A binder for this site on an NlpC/P60 domain-containing protein from Pseudomonadota has a mixed surface to satisfy. Helices present small alanines and greasy leucine and valine side chains, with charged glutamates and arginines among them and in the neighboring loops. The chemical problem is to cover the nonpolar patches without stranding a charge away from water or a partner.

The target sequence is: MSGEERAAEVVAAARALVGVPFRLHGRDRDGLDCVGVAALALGRAAPRGYGLRSGDTAKAADWLKAAGLRPVVEGGAGDLTLVRPGPLQLHLMVGTGAGFVHAHAGLRRVVEMPGESPWPIIGWWRG

The starting binder, a 113-residue nanobody, is: QVQLVESGGGLVQPGRSLRLSCAASGYISDNSTMAWYRQAPGKQRELVASIIGIDLTYYADSVKGRFTISRDNGKNTVYLQMNSLKPEDTAVYYCNVFFKGYWGQGTQVTVSS

Backbone model:
């Protein structure tokens, strides 16, 4: 399977989730948080524990590695980005090439945002 | 290990319909994405439609509104209902589970006068 085919599969899986309600710790069609979106889009089980709660980037990176993901320098379509919406907050989004799919707590659902990340990007991860 | 067998292809005239089936042998989890791809002669294989569970769907722009992917309650069979077929839909159609790389022989769909 080519990298382009894999990226297309991740993007398609992520886009299928748009409209699913936001639920903290949600992992299925009845509710998702950002970890749940990433898990379903990449076809992987989330590691035990919620690795983003502390805002600690080193713990988040270790947690993403435990999920079988690897860091990449510049990510794109089909890659997972870790962003910092606030000083003690970390968030995960799925890159689509032209934007991002993520669970939006404020809008209470999974959405696709076009364009550049509105939050500082900490890093990119690939499965 | 899952084996996937496609069926339901054939020769049809433009504007007609076909329903493809994909039978899986083995277990496929609720969180797995099942999908249909197609490959026309001389072209790269392209994703047509995918489904997570029974109702979270994605469609390529070229088939949106004409094709419908569905999956039975037992999750062993996925279907592709293809309406309003065009000559451009002519291809071998393959069923797949995302990220697994298992491909069957496919089923030929030919849309021709």
């Amino acid at each position: 399977m080519s990298g382009e085919e894999r990226a297309a599969e991740v993007v398609a899986a992520a886009r299928a989730l748009v409209g699913v309600p936001f639920r903290l710790h949600g992992r299925d069609r009845d509710g998702l948080d950002c970890v749940g979106v990433a898990a379903l889009a990449l076809g992987r089980a989330a590691p035990r524990g919620y690795g983003l709660r502390s805002g600690d980037t080193a713990k988040a990176a270790d947690w993403l590695k435990a999920a079988g993901l690897r860091p990449v320098v510049e990510g794109g379509a089909g890659d997972l980005t870790l962003v910092r919406p606030g000083p003690l907050q970390l968030h995960l989004m799925v890159g689509t090439g032209a934007g991002f799919v993520h669970a939006h707590a404020g809008l209470r659902r999974v959405v696709e945002m076009p364009g550049e990340s509105p939050w500082p990007i900490i890093g990119w991860w690939r499965g | 290990q899952v084996q996937l067998v496609e069926s339901g292809g054939g020769l049809v005239q433009p504007g007609r319909s076909l329903r493809l089936s994909c039978a899986a042998s083995g277990y496929i989890s609720d969180n797995s994405t099942m999908a249909w791809y197609r490959q026309a002669p001389g072209k790269q294989r392209e994703l047509v439609a995918s489904i997570i569970g029974i109702d979270l769907t994605y469609y390529a722009d070229s088939v949106k509104g004409r094709f419908t992917i569905s999956r039975d309650n037992g999750k062993n069979t996925v279907y592709l209902q293809m309406n309003s077929l065009k000559p451009e839909d002519t291809a071998v159609y393959y069923c797949n589970v995302f990220f697994k790389g298992y491909w069957g022989q496919g089923t030929q769909v030919t849309v021709s006068s």

Numbering runs sequentially along each chain, with no antibody scheme. All structures and binding outcomes here are computed, and none is measured. Each mutant is built on, and compared with, the best design so far, called the template.

## Y58→F in CDR2

Under Y58→F, the predicted affinity of this binder falls steeply. The binder's Y58 lies against target A12 and R15, whereas the mutant cannot be placed reliably on the target. The change removes only a hydroxyl, and that group has no modelled hydrogen bond to the target, so the contacts do not explain the loss.

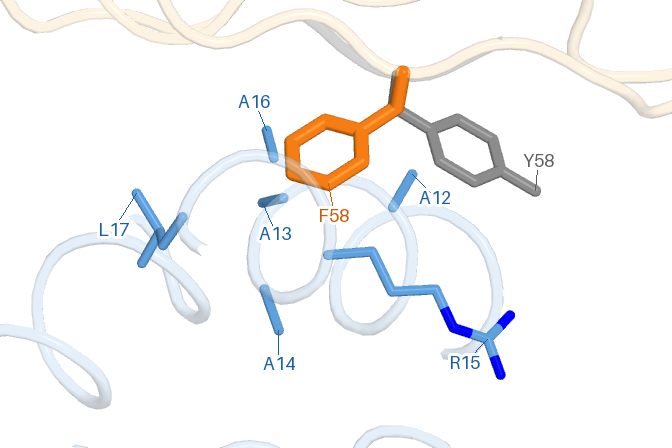
Y58→F laid onto the template's pose near target A12, R15 and A16, with the old side chain gray, the new one orange and target residues blue. Throughout, dashed lines are the polar contacts of just the one model drawn; the text goes by what most predictions agree on, which may be fewer bonds.

## I52→G in CDR2

With I52→G, the binder is expected to bind much less tightly. Its I52 rests on target A13, and glycine keeps no lasting contact. The loop's other contacts shift: binder I54 gains packing and a backbone hydrogen bond with target R29, and binder L56 reaches target L17, but binder D55 loses its salt bridge to R29. Glycine probably leaves a nonpolar patch uncovered and loosens the loop.

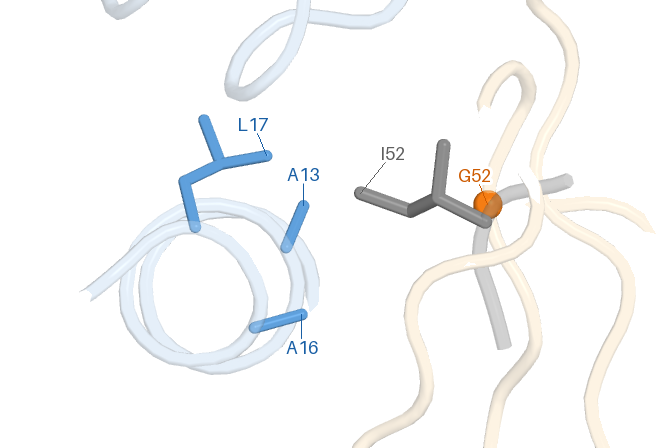
I52→G beside target A13, A16 and L17.

## D55→W in CDR2

The prediction flags D55→W as a large affinity loss. The binder's D55 sits against target R29 and forms a salt bridge with it, while the tryptophan mutant has no dependable binding position. The large indole may not fit here, although this change alone cannot separate added bulk from lost charge.

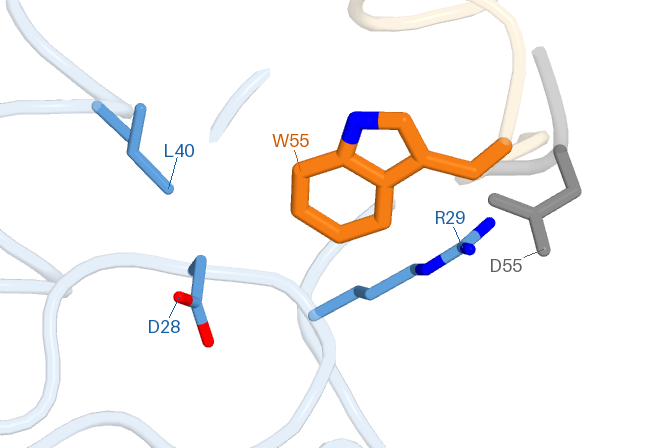
D55→W beside target D28, R29 and L40.

## T57→M in CDR2

The T57→M mutant is modelled as about as good a binder as the template. Threonine and methionine both only graze target A16, so the longer side chain seems to find nothing more to cover. Binder Y37 stops packing against target E9, at no evident cost. The template keeps T57.

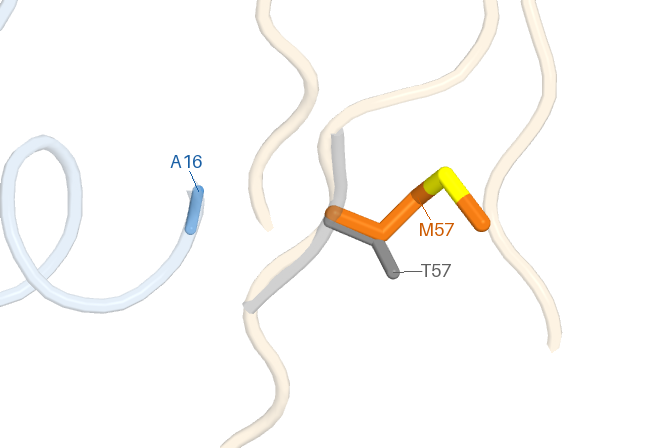
T57→M beside target A16.

## F99→W in CDR3

Under F99→W, computed affinity drops sharply. The binder's F99 nestles among target R6, E9, V10, L42 and G43, and its backbone hydrogen-bonds to E9. With tryptophan, no convincing complex emerges. Aromatic character is evidently not enough, and this enclosed spot may be closely matched to the size and shape of a phenyl ring.

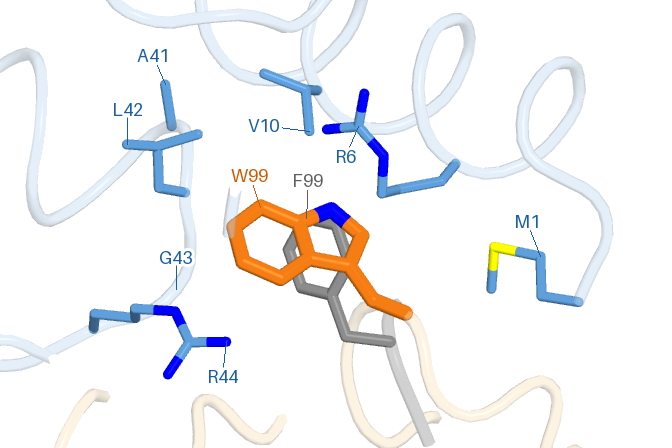
F99→W amid target M1, R6, V10, L42 and G43.

## L56→I in CDR2

With L56→I, the binder is expected to bind more tightly. Leucine packs only against target R29, while isoleucine also reaches A16 and L17. Binder I52 now meets L17 too, and binder Y58 meets A16. In the framework, Y37 loses its hydrogen bond and packing with target E9, and R45 loses its salt bridge to target E5.

Leucine and isoleucine are isomers, so the gain presumably comes from shape. Branching nearer the backbone seems to seat CDR2 better on the nonpolar helix face, outweighing the lost polar contacts. This mutant becomes the template.

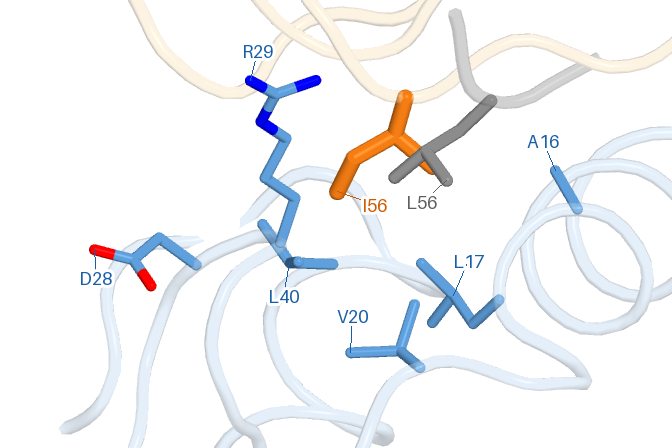
L56→I beside target A16, L17 and R29.

## Y58→F alongside I56

On the new template, Y58→F is flagged for a large predicted loss of affinity. The binder's tyrosine now lies on target A16, and the phenylalanine mutant again fails to settle into a credible position. The preference for tyrosine holds in both backgrounds, though the contacts still give no reason for it.

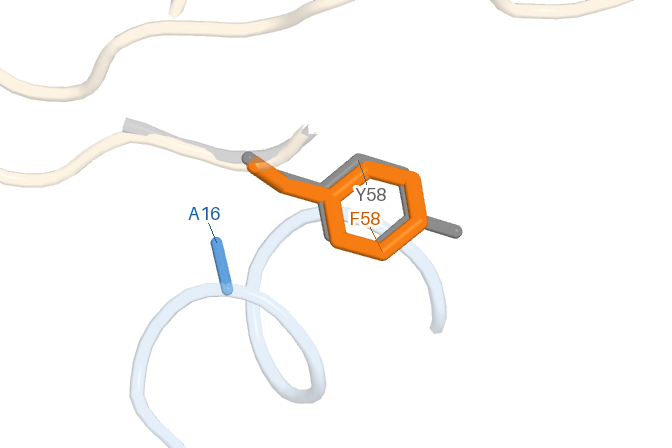
Y58→F laid onto the template's pose near target A16.

## F98→I in CDR3

The F98→I mutant is predicted to be a far worse binder than the template. The binder's F98 covers target E9, A12 and A13, and with isoleucine the binding arrangement becomes uncertain. Alanines leave a helix surface shallow and open, which plausibly suits a broad, flat ring better than a compact, branched chain.

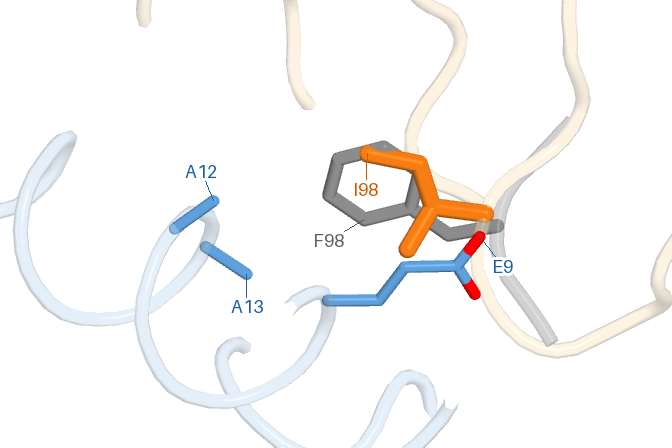
F98→I laid onto the template's pose near target E9, A12 and A13.

## F99→R in CDR3

Under F99→R, modelled affinity moves far downward, and the mutant has no well-defined position on the target. Arginine could in principle pair with target E9, but it would also bring positive charge close to target R6 and the nonpolar V10 and L42. Like tryptophan, it probably cannot reproduce the fit of phenylalanine.

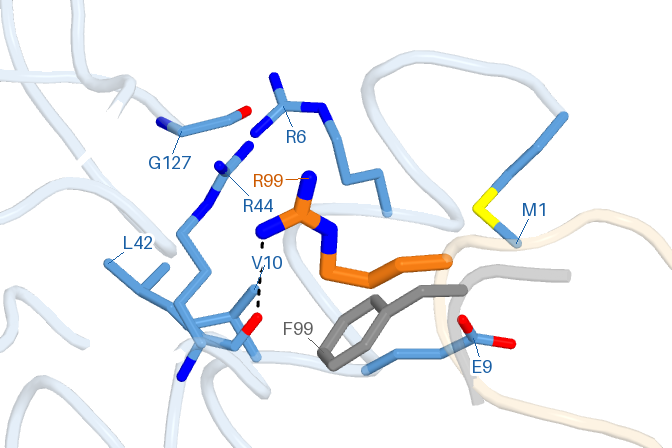
F99→R amid target R6, E9, V10 and L42.

## N96→K in CDR3

With N96→K, tighter binding is expected. The binder's asparagine only brushes target E9, whereas lysine forms salt bridges with both E5 and E9. These glutamates sit about one helical turn apart on the same face, and a long, flexible side chain with a positive tip is a natural partner for them. K96 joins I56 in the template.

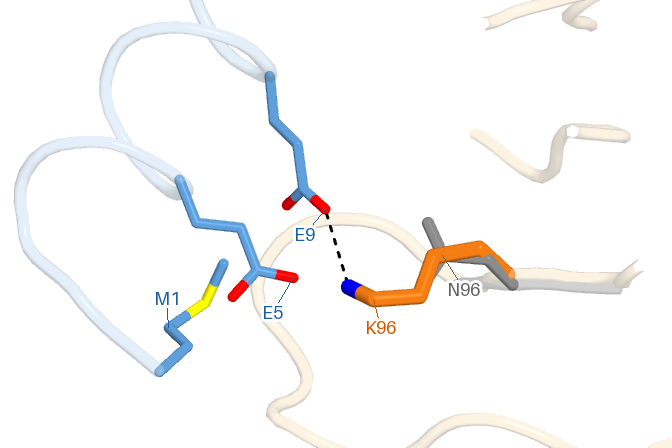
N96→K beside target M1, E5 and E9.

## F98→N in CDR3

The prediction marks F98→N as a major affinity loss. The ring's packing against target E9, A12 and A13 gives way to a complex that cannot be modelled with any certainty. Asparagine is smaller and polar, so it likely covers too little, and the alanine methyl groups offer its amide no hydrogen bonds.

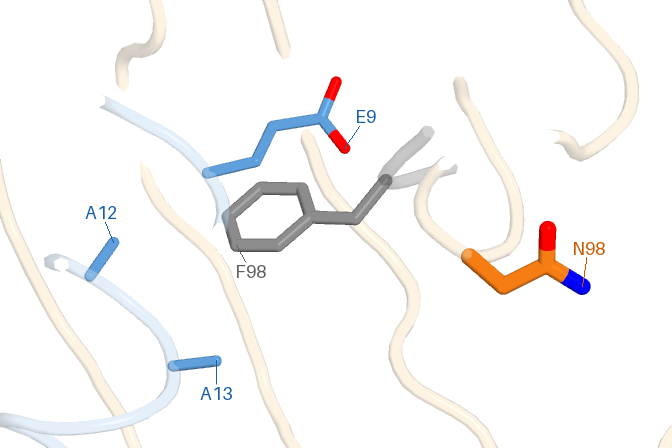
F98→N beside target E9, A12 and A13.

## N31→L in CDR1

The N31→L mutant is computed to be a better binder than the template. The binder's N31 touched target L40 in the starting design but has no persistent contact by this stage. Leucine packs against target R44 and A45. An arginine has a nonpolar stretch beneath its charged tip, which, together with the alanine, may give leucine a useful surface to rest on. L31 is carried forward with I56 and K96.

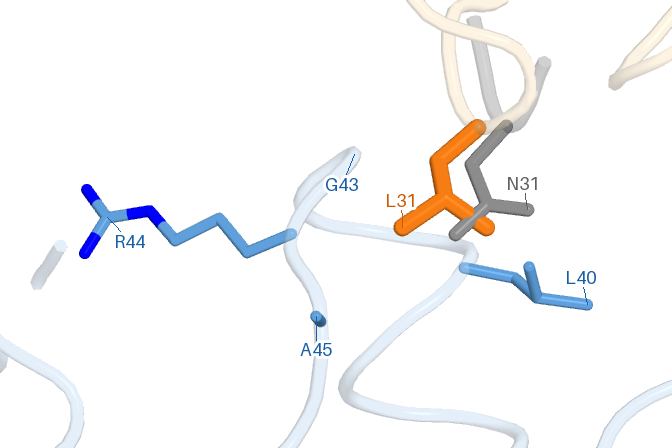
N31→L beside target L40, G43, R44 and A45.

## F98→A in CDR3

Under F98→A, predicted affinity plunges, and no trustworthy placement is found. Alanine keeps the binder's position 98 nonpolar but cuts it back to a methyl group, presumably too little to cover target E9, A12 and A13 as the ring does.

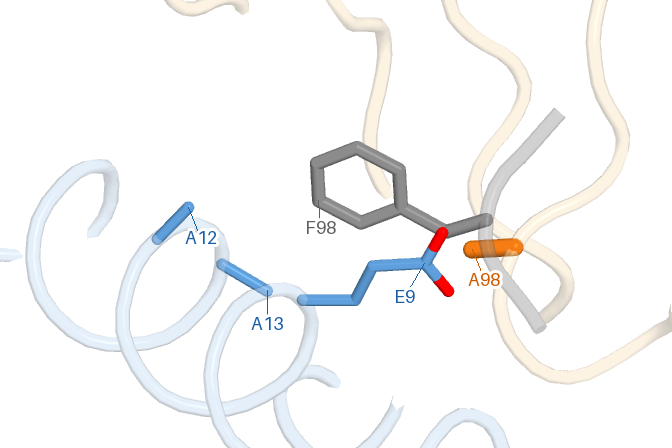
F98→A beside target E9, A12 and A13.

## K96→N in CDR3

With K96→N, the binder is expected to bind less tightly. In the current template, its K96 forms a salt bridge with target E9 alone, and the restored asparagine makes only glancing contact there. Reversing a change is a useful control: this one shows that lysine still helps in the model once L31 is present. K96 stays.

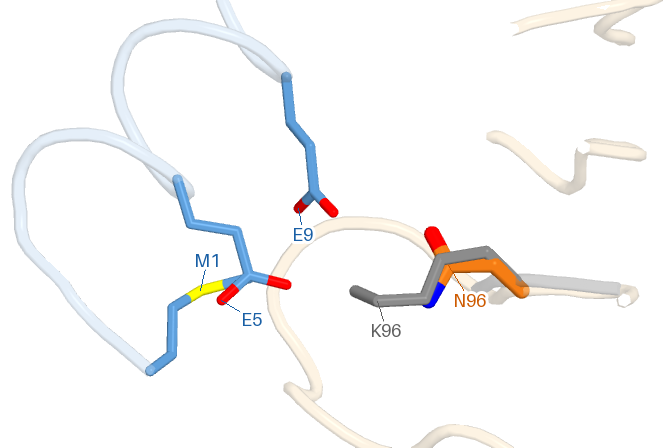
K96→N beside target M1, E5 and E9.

## K96→Y in CDR3

K96→Y is flagged for a large drop in computed affinity. Tyrosine packs against target E9 and hydrogen-bonds to it, but the salt bridge is gone, as is a hydrogen bond from the binder's framework W103 to target E5. Neither neutral residue tried here matches lysine, which suggests that charge matters more than simply touching E9. The bulky ring may add a penalty of its own.

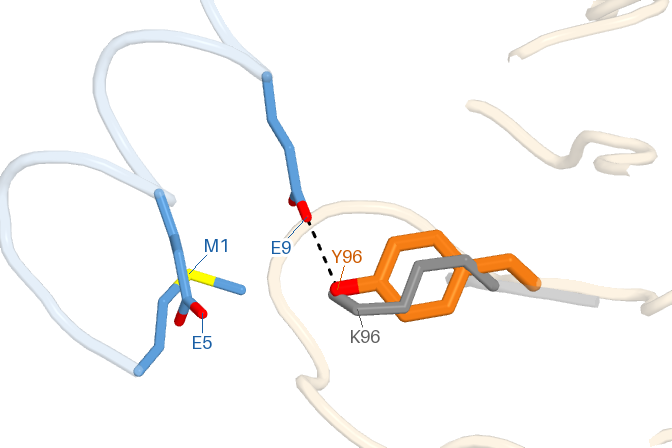
K96→Y beside target M1, E5 and E9.

## T33→I in CDR1

The T33→I mutant is predicted to be a worse binder than the template. The binder's threonine skims target A13, while isoleucine packs against target G43, and the hydrogen bond between binder W103 and target E5 disappears. The larger side chain may nudge the binder out of position, so that a local contact comes at a cost elsewhere.

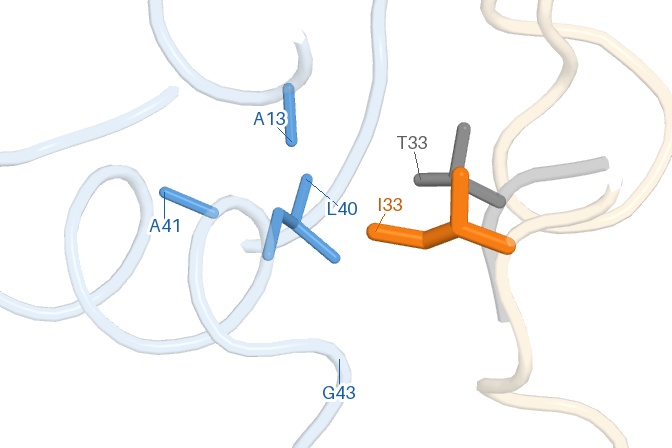
T33→I beside target A13, L40, A41 and G43.

## F98→V in CDR3

Under F98→V, expected affinity falls a long way, and the binder again lacks a reliable position. Valine, like isoleucine, asparagine and alanine, is smaller than phenylalanine and not aromatic. Together these mutants suggest that target E9, A12 and A13 need the breadth of a ring, beyond mere hydrophobicity.

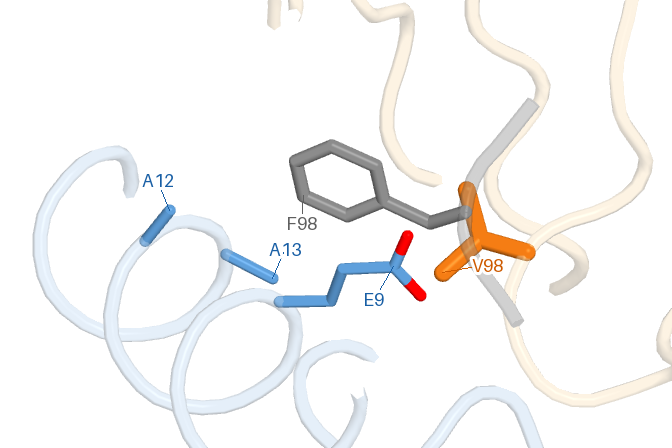
F98→V beside target E9, A12 and A13.

## D55→P in CDR2

With D55→P, the binder is expected to bind about as tightly as the template. By now its D55 engages target R29 through packing and a backbone hydrogen bond, without the original salt bridge. Proline hardly reaches R29. Binder I54 gains contact with target L40, while binder I52 loses its packing on A13 and L17.

The acid thus appears dispensable in this template. That hints that bulk was tryptophan's problem, although tryptophan was tried on the starting design. With no clear gain, D55 stays.

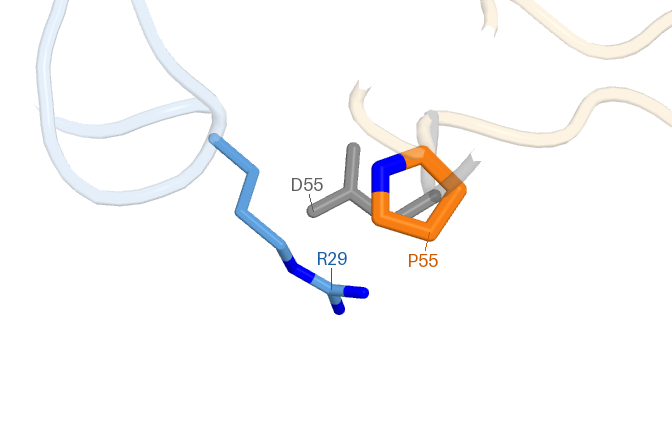
D55→P beside target R29.

## What the target asks of a binder

The best design is N31→L + L56→I + N96→K. It is predicted to bind far better than the starting nanobody, with a confidently modelled interface.

Its sequence is: QVQLVESGGGLVQPGRSLRLSCAASGYISDLSTMAWYRQAPGKQRELVASIIGIDITYYADSVKGRFTISRDNGKNTVYLQMNSLKPEDTAVYYCKVFFKGYWGQGTQVTVSS

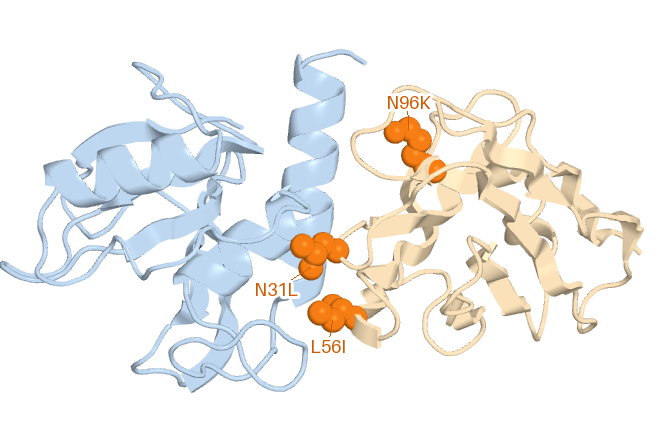
The whole final complex, with the target pale blue, the binder pale orange and the side chains of N31→L + L56→I + N96→K as orange spheres.

The predictions favor a core of two phenylalanines in the binder's CDR3, with F98 spread over target E9, A12 and A13, and F99 fitted among R6, E9, V10 and L42. Beside them, they favor a long, positive side chain at binder position 96 to pair with target E9, while framework W103 hydrogen-bonds to target E5.

In CDR2, the preferred arrangement has branched nonpolar side chains, I52 on target A13 and L17 and I56 on target L17 and R29, with tyrosine at binder position 58 over target A16. In CDR1, leucine at position 31 extends the interface to target R44 and A45. Binder positions 55 and 57 have some latitude, accepting proline and methionine respectively without predicted gain.

The predictions argue against shrinking the binder's F98 or I52, replacing F99 with a larger or charged residue, neutralizing K96, and removing the hydroxyl of Y58. They also disfavor extra bulk in the form of isoleucine at position 33 or tryptophan at position 55.